Scientist: The target is a DUF6782 domain-containing protein from Methylophaga, possibly just one domain of it: MQEIIGTLLLMAVNFSQYDMPEQHPLIEAVNHQQLIDTLCEGKECNALAYYDDKKNTIFYDDKLTKDSMIAQGYIVHEMVHFLQYQHDAVIEEPDCKQRMLLEREAYQVQQRFLRSHHIMTYDVDMAIRLLSGVCSR

The starting minibinder is: DDYDDYTAYELDLKLYGKIDDAIEKFAEENGGSKDDFVIMAFPDFDLLYVFMPEEFKEPFEEFAEKFEEENS

The two are predicted to dock like this:
Amino acid sequence: MQEIIGTLLLMAVNFSQYDMPEQHPLIEAVNHQQLIDTLCEGKECNALAYYDDKKNTIFYDDKLTKDSMIAQGYIVHEMVHFLQYQHDAVIEEPDCKQRMLLEREAYQVQQRFLRSHHIMTYDVDMAIRLLSGVCSR
Amino acid sequence: DDYDDYTAYELDLKLYGKIDDAIEKFAEENGGSKDDFVIMAFPDFDLLYVFMPEEFKEPFEEFAEKFEEENS
């Protein structure tokens, strides 16, 4: 992944409304247990990557390979979160709808990336559809 | 593949492991396959969704209500 991070950032920028920032994120492969400890409170879930704004680092599941466009798509998704922080799109203590809109933006860029490579986007399409309901509680 | 006739059931994220284990048996008992079902987690929202063909909606709702009671 390290050798293609510049290309993936450029793709994320090109499919987004954000300008290319001066900063680049770091990227680090971690095991699945580390991901679920951070994202799912140590309980099993299918988390594959996340962006840590405090470390300016994208952490990703070490099972993701650079040769997979689907795997690259997960990194592009997290590149959008990096861009959101670099452009002050993430306010302090965002509410549910603000968090939903930020996540929807990341899925939409991921979708455009996959479609540009002729990869089926059924799971990403479903994620976008489901996001409309996460704040209706 | 295209999910046109699919519906979703919302669960607490804490139930991910237990519901993932339970879906295979549910599907088999109701004439389906685990492959008909998709689980999607949204950790930032403490939610997961079980996404399934519409034909499983009613039996899954009955199953899930009992499942939630037993695992609350």
């Amino acid at each position: 992944m390290q050798e293609i991070i510049g290309t993936l950032l450029l793709m994320a920028v090109n499919f987004s409304q954000y300008d290319m920032p001066e900063q680049h994120p770091l990227i680090e492969a971690v095991n699945h247990q580390q991901l679920i400890d951070t994202l799912c409170e140590g309980k099993e879930c299918n988390a594959l990557a996340y962006y840590d704004d405090k470390k300016n680092t994208i952490f990703y599941d070490d099972k993701l390979t650079k040769d997979s466009m689907i795997a690259q798509g997960y990194i592009v998704h997290e590149m959008v979160h990096f861009l959101q922080y670099q452009h002050d799109a993430v306010i302090e203590e965002p509410d549910c709808k603000q968090r939903m809109l930020l996540e929807r933006e990341a899925y939409q860029v991921q979708q455009r990336f996959l479609r540009s490579h002729h990869i089926m986007t059924y799971d990403v399409d479903m994620a976008i559809r489901l996001l409309s309901g996460v704040c209706s509680r | 593949d295209d999910y046109d006739d699919y519906t979703a059931y919302e669960l607490d994220l804490k139930l991910y492991g237990k519901i993932d284990d339970a879906i295979e048996k549910f599907a088999e008992e109701n004439g389906g396959s685990k492959d008909d079902f998709v689980i999607m987690a949204f950790p930032d929202f403490d939610l997961l969704y079980v996404f399934m063909p519409e034909e499983f909606k009613e039996p899954f709702e009955e199953f899930a209500e009992k499942f939630e009671e037993e695992n609350s």

Structures and outcomes alike come from computer prediction, not measurement.

The first design combines p.Tyr16Phe, p.Asp44His and p.Leu47Tyr. The binder's helical Tyr16 touches target Glu44, Cys45 and Asn46; loop residue Asp44 makes a backbone hydrogen bond with target Arg99; strand residue Leu47 meets target Val134 and Arg137. Does it gain or lose affinity?

Colleague: It loses a great deal of predicted affinity. The binder shifts: His44 bonds to target Tyr51 and Tyr85, Tyr47 moves to Arg99, and Phe16 keeps only Cys45. No single mutation can be blamed.

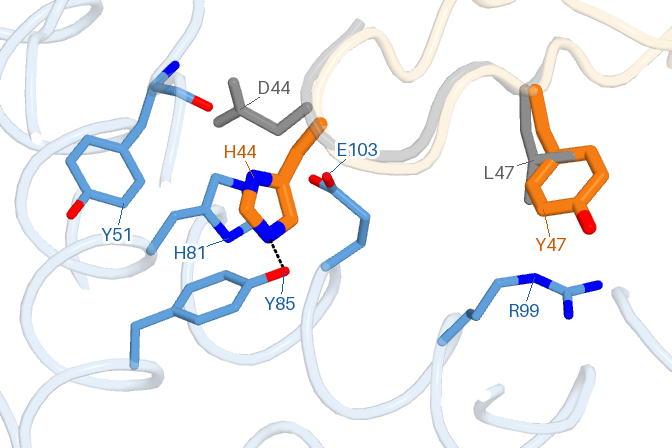
p.Asp44His and p.Leu47Tyr near target Tyr85 and Arg99, old binder overlaid on the new pose, with old side chains gray, new ones orange and target residues blue. Only one of the repeated predictions is pictured each time, with dashes for its possible hydrogen bonds; some don't hold up in repeat predictions, and the text doesn't count them.

Scientist: Binder loop residue Tyr3 rests against target Tyr122 and Met126 and hydrogen-bonds with Asp123 and Arg129. True or false: p.Tyr3Thr costs binding.

Colleague: True, predicted binding falls. Thr3 retains only a bond to Arg129, probably being too short to reach the rest.

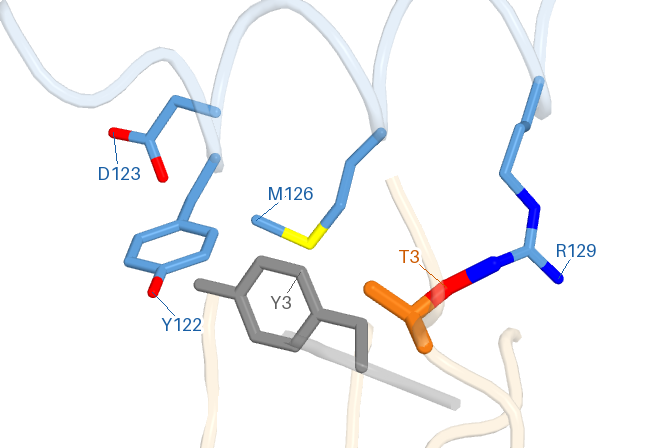
p.Tyr3Thr with target Tyr122, Asp123, Met126 and Arg129.

Scientist: Predict how p.Leu47Asn alone, at the contact with target Val134 and Arg137, affects complex formation.

Colleague: It is predicted to be strongly disfavoured, with no reliable placement of the binder. A polar amide presumably suits Val134's hydrophobic surface poorly.

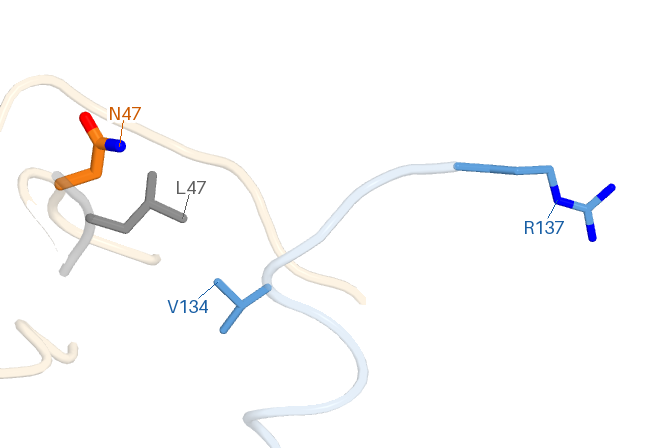
p.Leu47Asn with target Val134 and Arg137.

Scientist: Do p.Asp1Ile, p.Tyr3Gln and p.Phe51Leu weaken the binder? Its terminal Asp1 grazes target Tyr122, beside Tyr3's contacts, and strand residue Phe51 covers Met126, Arg129 and Leu130.

Colleague: Not weaker, just about equivalent in the prediction. Ile1 has no lasting contact, Gln3 keeps Tyr122, and Leu51 keeps Met126 and Leu130. New contacts, including binder Tyr6 against Met126, may compensate.

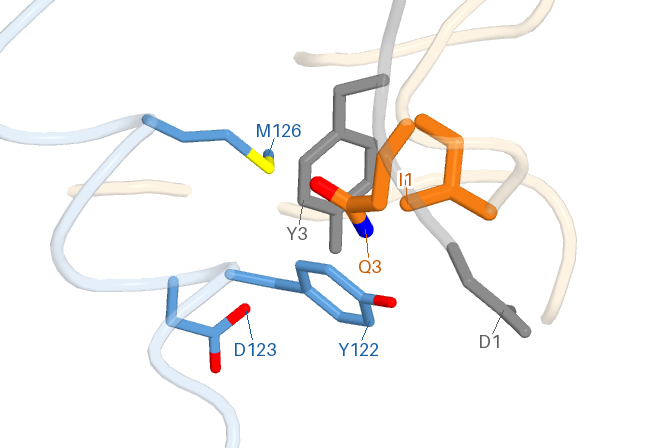
p.Tyr3Gln and p.Asp1Ile with target Tyr122, Asp123 and Met126.

Scientist: True or false: p.Tyr16Asn, replacing the ring against target Glu44 to Asn46, changes binding very little.

Colleague: False; modelled binding deteriorates. Asn16 touches Cys45 and bonds to Glu44's backbone, but binder Lys14 loses target Lys43. That bond apparently cannot replace a broad ring.

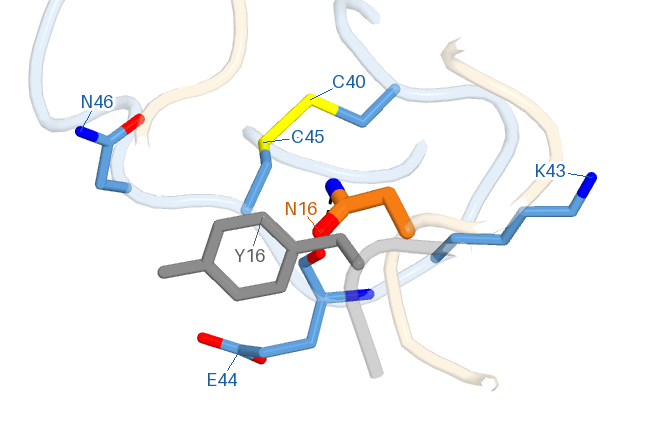
p.Tyr16Asn with target Lys43, Glu44, Cys45 and Asn46.

Scientist: Does affinity rise or fall with p.Asp1Asn, p.Val38His and p.Leu47Ile? Asp1 skims target Tyr122, strand residue Val38 touches Met126, and Leu47 meets Val134 and Arg137.

Colleague: Predicted affinity rises, making this the incumbent. Those contacts persist, while binder Phe42 gains target Val134 and Tyr49 bonds to Gly133's backbone, although Tyr3 loses Asp123 and Met126. The fit around Val134 may improve, but the credit cannot be divided.

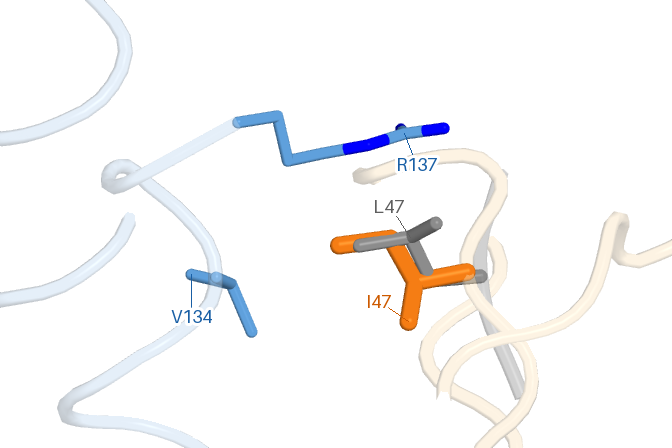
p.Leu47Ile with target Val134 and Arg137.

Scientist: The binder's helical Asp20 has no regular partner, strand residue Met40 touches target Met126, Ala127 and Leu130, and loop residue Pro43 touches Cys40. True or false: p.Asp20Lys, p.Met40Val and p.Pro43Phe cost binding.

Colleague: False; it gains predicted binding, and all three carry forward. Lys20 stays unpaired, Val40 keeps Ala127 and Leu130, and Phe43 spreads across target Leu39, Cys40, Cys45, Asn46 and Ala47. That wider coverage plausibly helps, though it is not tested alone.

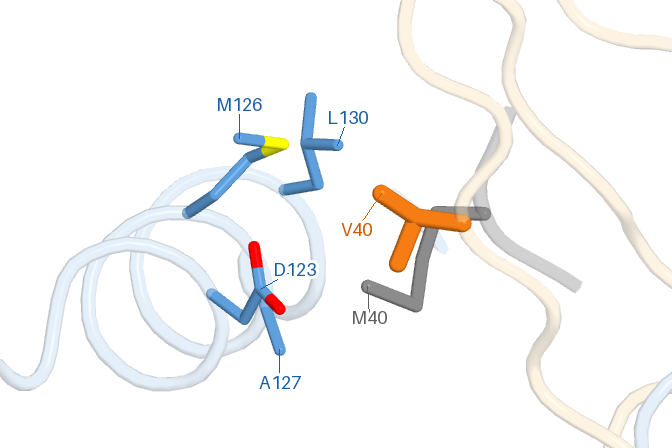
p.Met40Val with target Met126, Ala127 and Leu130.

Scientist: In this incumbent, Tyr3 again touches target Met126 and keeps its backbone bond with Arg129. What does p.Tyr3Asp do to complex formation?

Colleague: It is expected to be heavily disfavoured. Asp3 makes no stable contact, and binder Tyr49 loses its bonds to the target backbone. A short, charged side chain probably suits Met126 badly.

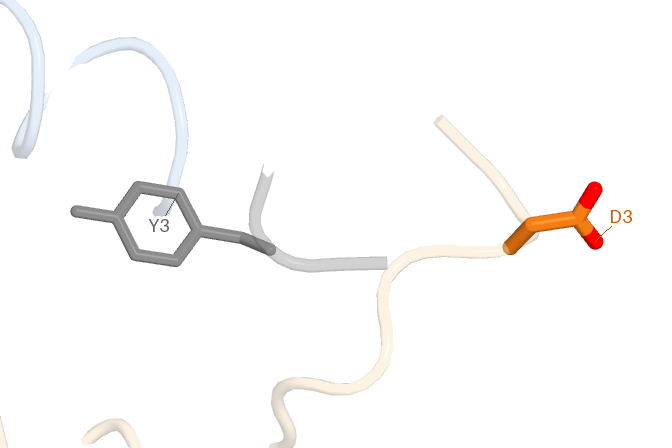
p.Tyr3Asp, old binder overlaid on the new pose, with no target residue near enough to draw.

Scientist: Is the binder weaker with p.Tyr3Asp, p.His38Val and p.Phe45Lys together? Tyr3 and His38 touch target Met126, while loop residue Phe45 nestles against Cys96, Arg99, Met100 and Val134.

Colleague: Yes, predicted to be far weaker, with no dependable pose. Lysine seems ill suited to a largely hydrophobic patch beside an arginine, but p.Tyr3Asp alone already does great harm.

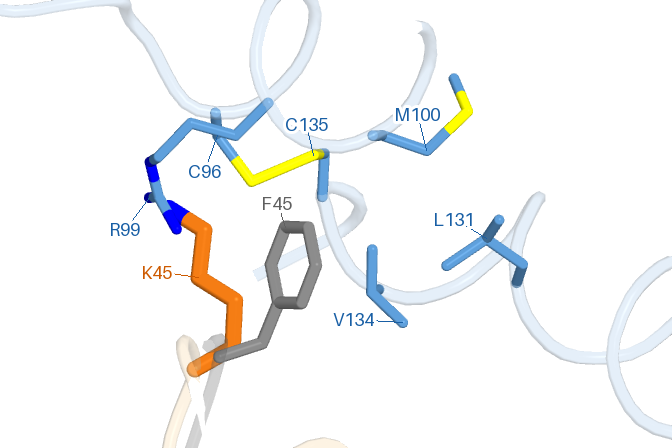
p.Phe45Lys overlaid on the earlier pose, with target Cys96, Arg99, Met100 and Val134.

Scientist: True or false: p.Tyr3His, p.Asp4Pro and p.Tyr16Val change little. Tyr3 holds target Met126 and Arg129, its loop neighbour Asp4 brushes Arg129, and Tyr16 spans Glu44 to Asn46.

Colleague: False; computed binding declines. Pro4 still brushes Arg129, but His3 loses Met126 and Val16 reaches only Cys45. Reduced coverage at either site could explain it.

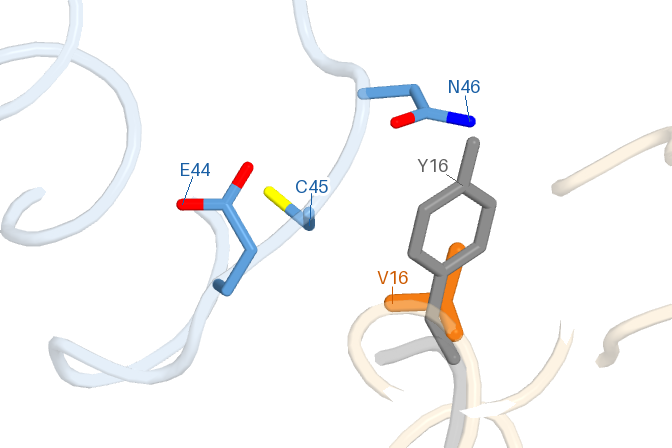
p.Tyr16Val with target Glu44, Cys45 and Asn46.

Scientist: Val40 touches target Ala127 and Leu130, Phe43 covers the patch around Cys45, and Ile47 meets Val134. Is affinity gained or lost with p.Val40Ala, p.Phe43Leu and p.Ile47Met?

Colleague: Much predicted affinity is lost. Ala40 hardly reaches the target, Leu43 loses Asn46, and Met47 trades Val134 for Arg137. All remain hydrophobic, so shape seems to matter too.

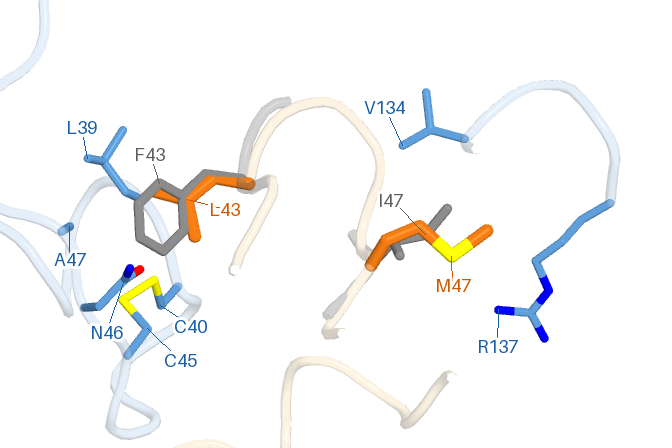
p.Phe43Leu and p.Ile47Met with target Cys45, Asn46, Val134 and Arg137.

Scientist: True or false: p.Tyr16Thr, p.Phe42Ile and p.Phe45Arg cost binding. Tyr16 lies along target Glu44 to Asn46, strand residue Phe42 contacts Tyr107, Ala127, Leu130, Leu131 and Val134, and Phe45 sits by Met100.

Colleague: True, according to the prediction. The pose shifts, leaving Thr16 on target Cys45, Ile42 against Glu103, and Arg45 by Tyr85 and Pro94. Losing the rings probably loosens the hydrophobic anchoring.

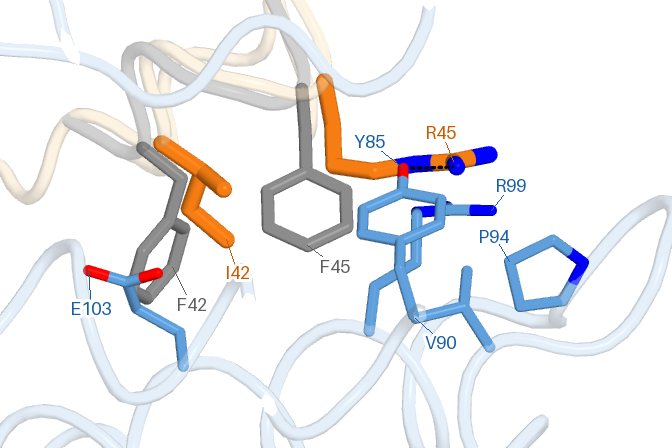
p.Phe45Arg and p.Phe42Ile with target Tyr85, Pro94 and Glu103, old binder overlaid on the new pose.

Scientist: Binder strand residue Ala8 only skims target Leu130. Predict the effect of p.Ala8Tyr on complex formation.

Colleague: The prediction disfavours it. Tyr8 settles against Leu130, but binder Tyr49 loses its bond to target Val134's backbone. The contacts give no clear explanation.

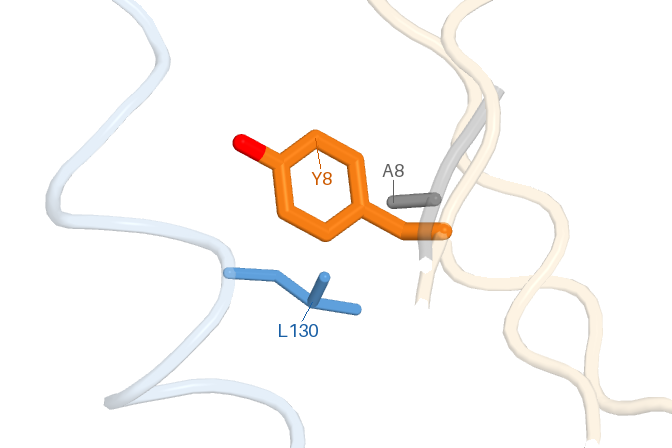
p.Ala8Tyr with target Leu130.

Scientist: Binder strand residue Ala41 lightly touches target Asn46 and Tyr107. Would p.Ala41Ser weaken binding?

Colleague: It is predicted to be stronger, in fact, and becomes the incumbent. Ser41 hydrogen-bonds to Asn46, and binder Lys20 forms a salt bridge with target Glu44. The small hydroxyl apparently adds a polar partner without crowding. Tyr49's bond to Val134 goes here too, so it looks dispensable.

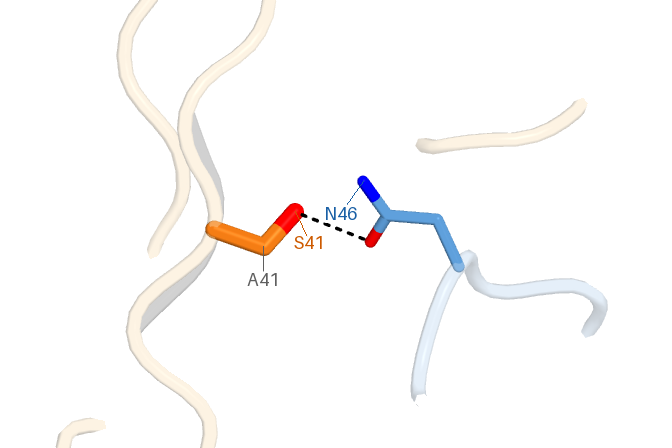
p.Ala41Ser with target Asn46.

Scientist: Val40 meets target Ala127 and Leu130, Ser41 bonds to Asn46, and Asp44 bonds to Arg99 near the like-charged Glu103. True or false: p.Val40Trp, p.Ser41Asn and p.Asp44His change little.

Colleague: False; predicted binding deteriorates sharply and the binder docks differently. Trp40 moves to target Asn46, Ala47 and Leu48, while Asn41 and His44 make only glancing contacts. Tryptophan may be too bulky for valine's site.

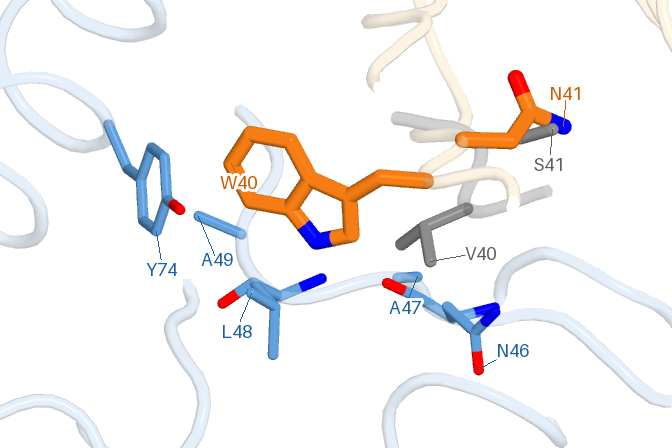
p.Val40Trp and p.Ser41Asn with target Asn46, Ala47 and Leu48, old binder overlaid on the new pose.

Scientist: Do p.Tyr16Phe, p.Phe42Tyr and p.Phe51Ala gain or lose affinity? The existing rings cover, respectively, target Glu44 to Asn46, the patch around Leu131, and Met126, Arg129 and Leu130.

Colleague: Neither; predicted affinity is roughly conserved, and the incumbent stays. Phe16 and Tyr42 preserve their contacts, and Tyr42 adds bonds to the backbone of target Ala127 and Leu131. These may offset Ala51 keeping only Met126.

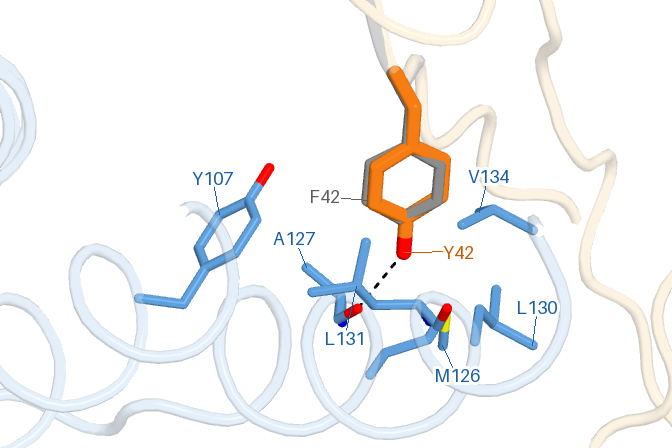
p.Phe42Tyr with target Tyr107, Ala127, Leu130 and Leu131.

Scientist: True or false: p.Tyr16Trp, p.Lys20Leu and p.Phe51His cost binding. Tyr16 flanks target Cys45, Lys20 pairs with Glu44, and Phe51 covers Met126, Arg129 and Leu130.

Colleague: True, modelled binding drops. Trp16 keeps tyrosine's partners, but Leu20 gives up the salt bridge and His51 loses Arg129. Since position 51 tolerates smaller residues in other designs, the missing charge is a plausible suspect.

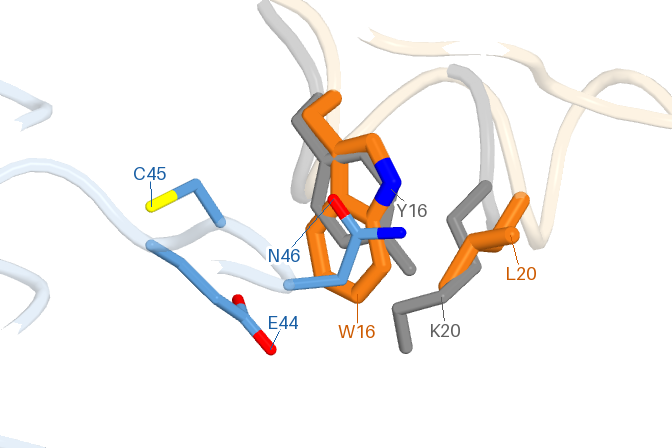
p.Tyr16Trp and p.Lys20Leu with target Glu44, Cys45 and Asn46.

Scientist: How do p.Tyr16Ile, p.Tyr49Trp and p.Phe51Lys affect complex formation? Tyr16 borders target Cys45, strand residue Tyr49 touches Leu130 and bonds to Gly133's backbone, and Phe51 adjoins Met126 and Leu130.

Colleague: It is predicted to be greatly disfavoured. The pose shifts, Ile16 and Lys51 disengage, and Trp49 bonds to Leu130's backbone instead. Losing hydrophobic contact at separate sites probably contributes.

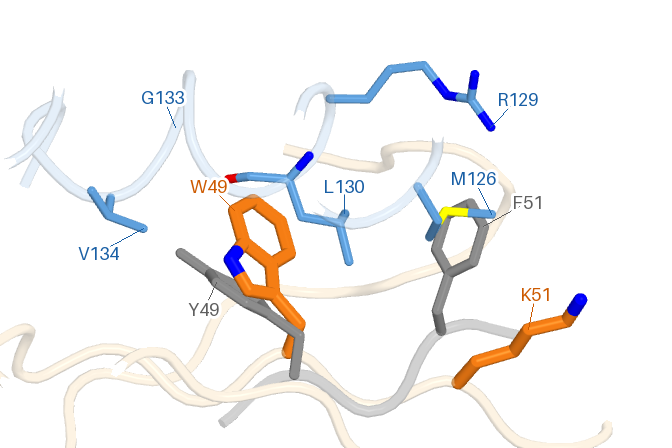
p.Tyr49Trp and p.Phe51Lys with target Met126, Arg129, Leu130 and Gly133.

Scientist: Which design is best overall?

Colleague: The one carrying p.Asp1Asn, p.Asp20Lys, p.Val38His, p.Met40Val, p.Ala41Ser, p.Pro43Phe and p.Leu47Ile. It has a confidently modelled interface and far better predicted binding than the start: NDYDDYTAYELDLKLYGKIKDAIEKFAEENGGSKDDFHIVSFFDFDILYVFMPEEFKEPFEEFAEKFEEENS

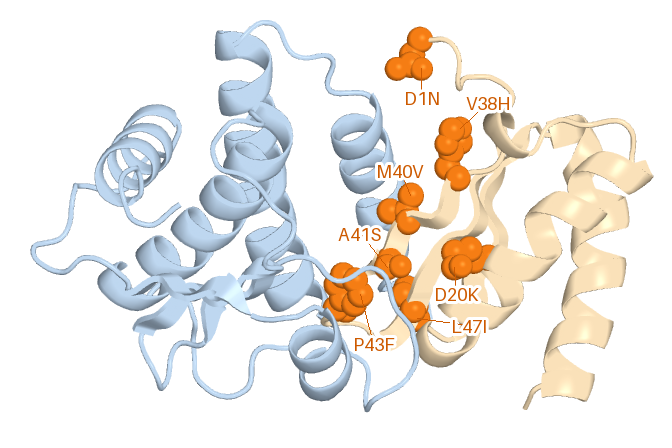
The whole final complex, target pale blue and binder pale orange, with side chains that differ from the start as orange spheres.

Scientist: What does this target want from a binder?

Colleague: The predictions favour hydrophobic coverage of its helical surface around Met100, Met126, Leu130 and Val134. On the binder, that means rings at 42 and 45, valine at 40, and isoleucine or leucine at 47, supported by Tyr3 and Tyr49. Against the target's Cys40 to Ala47 loop, they favour rings at binder positions 16 and 43, serine at 41 for Asn46, and lysine at 20 for Glu44. Binder position 51 can shrink, at least alongside other changes.

They argue against threonine or aspartate at 3, asparagine at 16 or 47, and tyrosine at 8. Positive charges at 45 or 51, histidine at 44, and alanine or tryptophan at 40 also look risky, though that evidence comes only from combined mutations.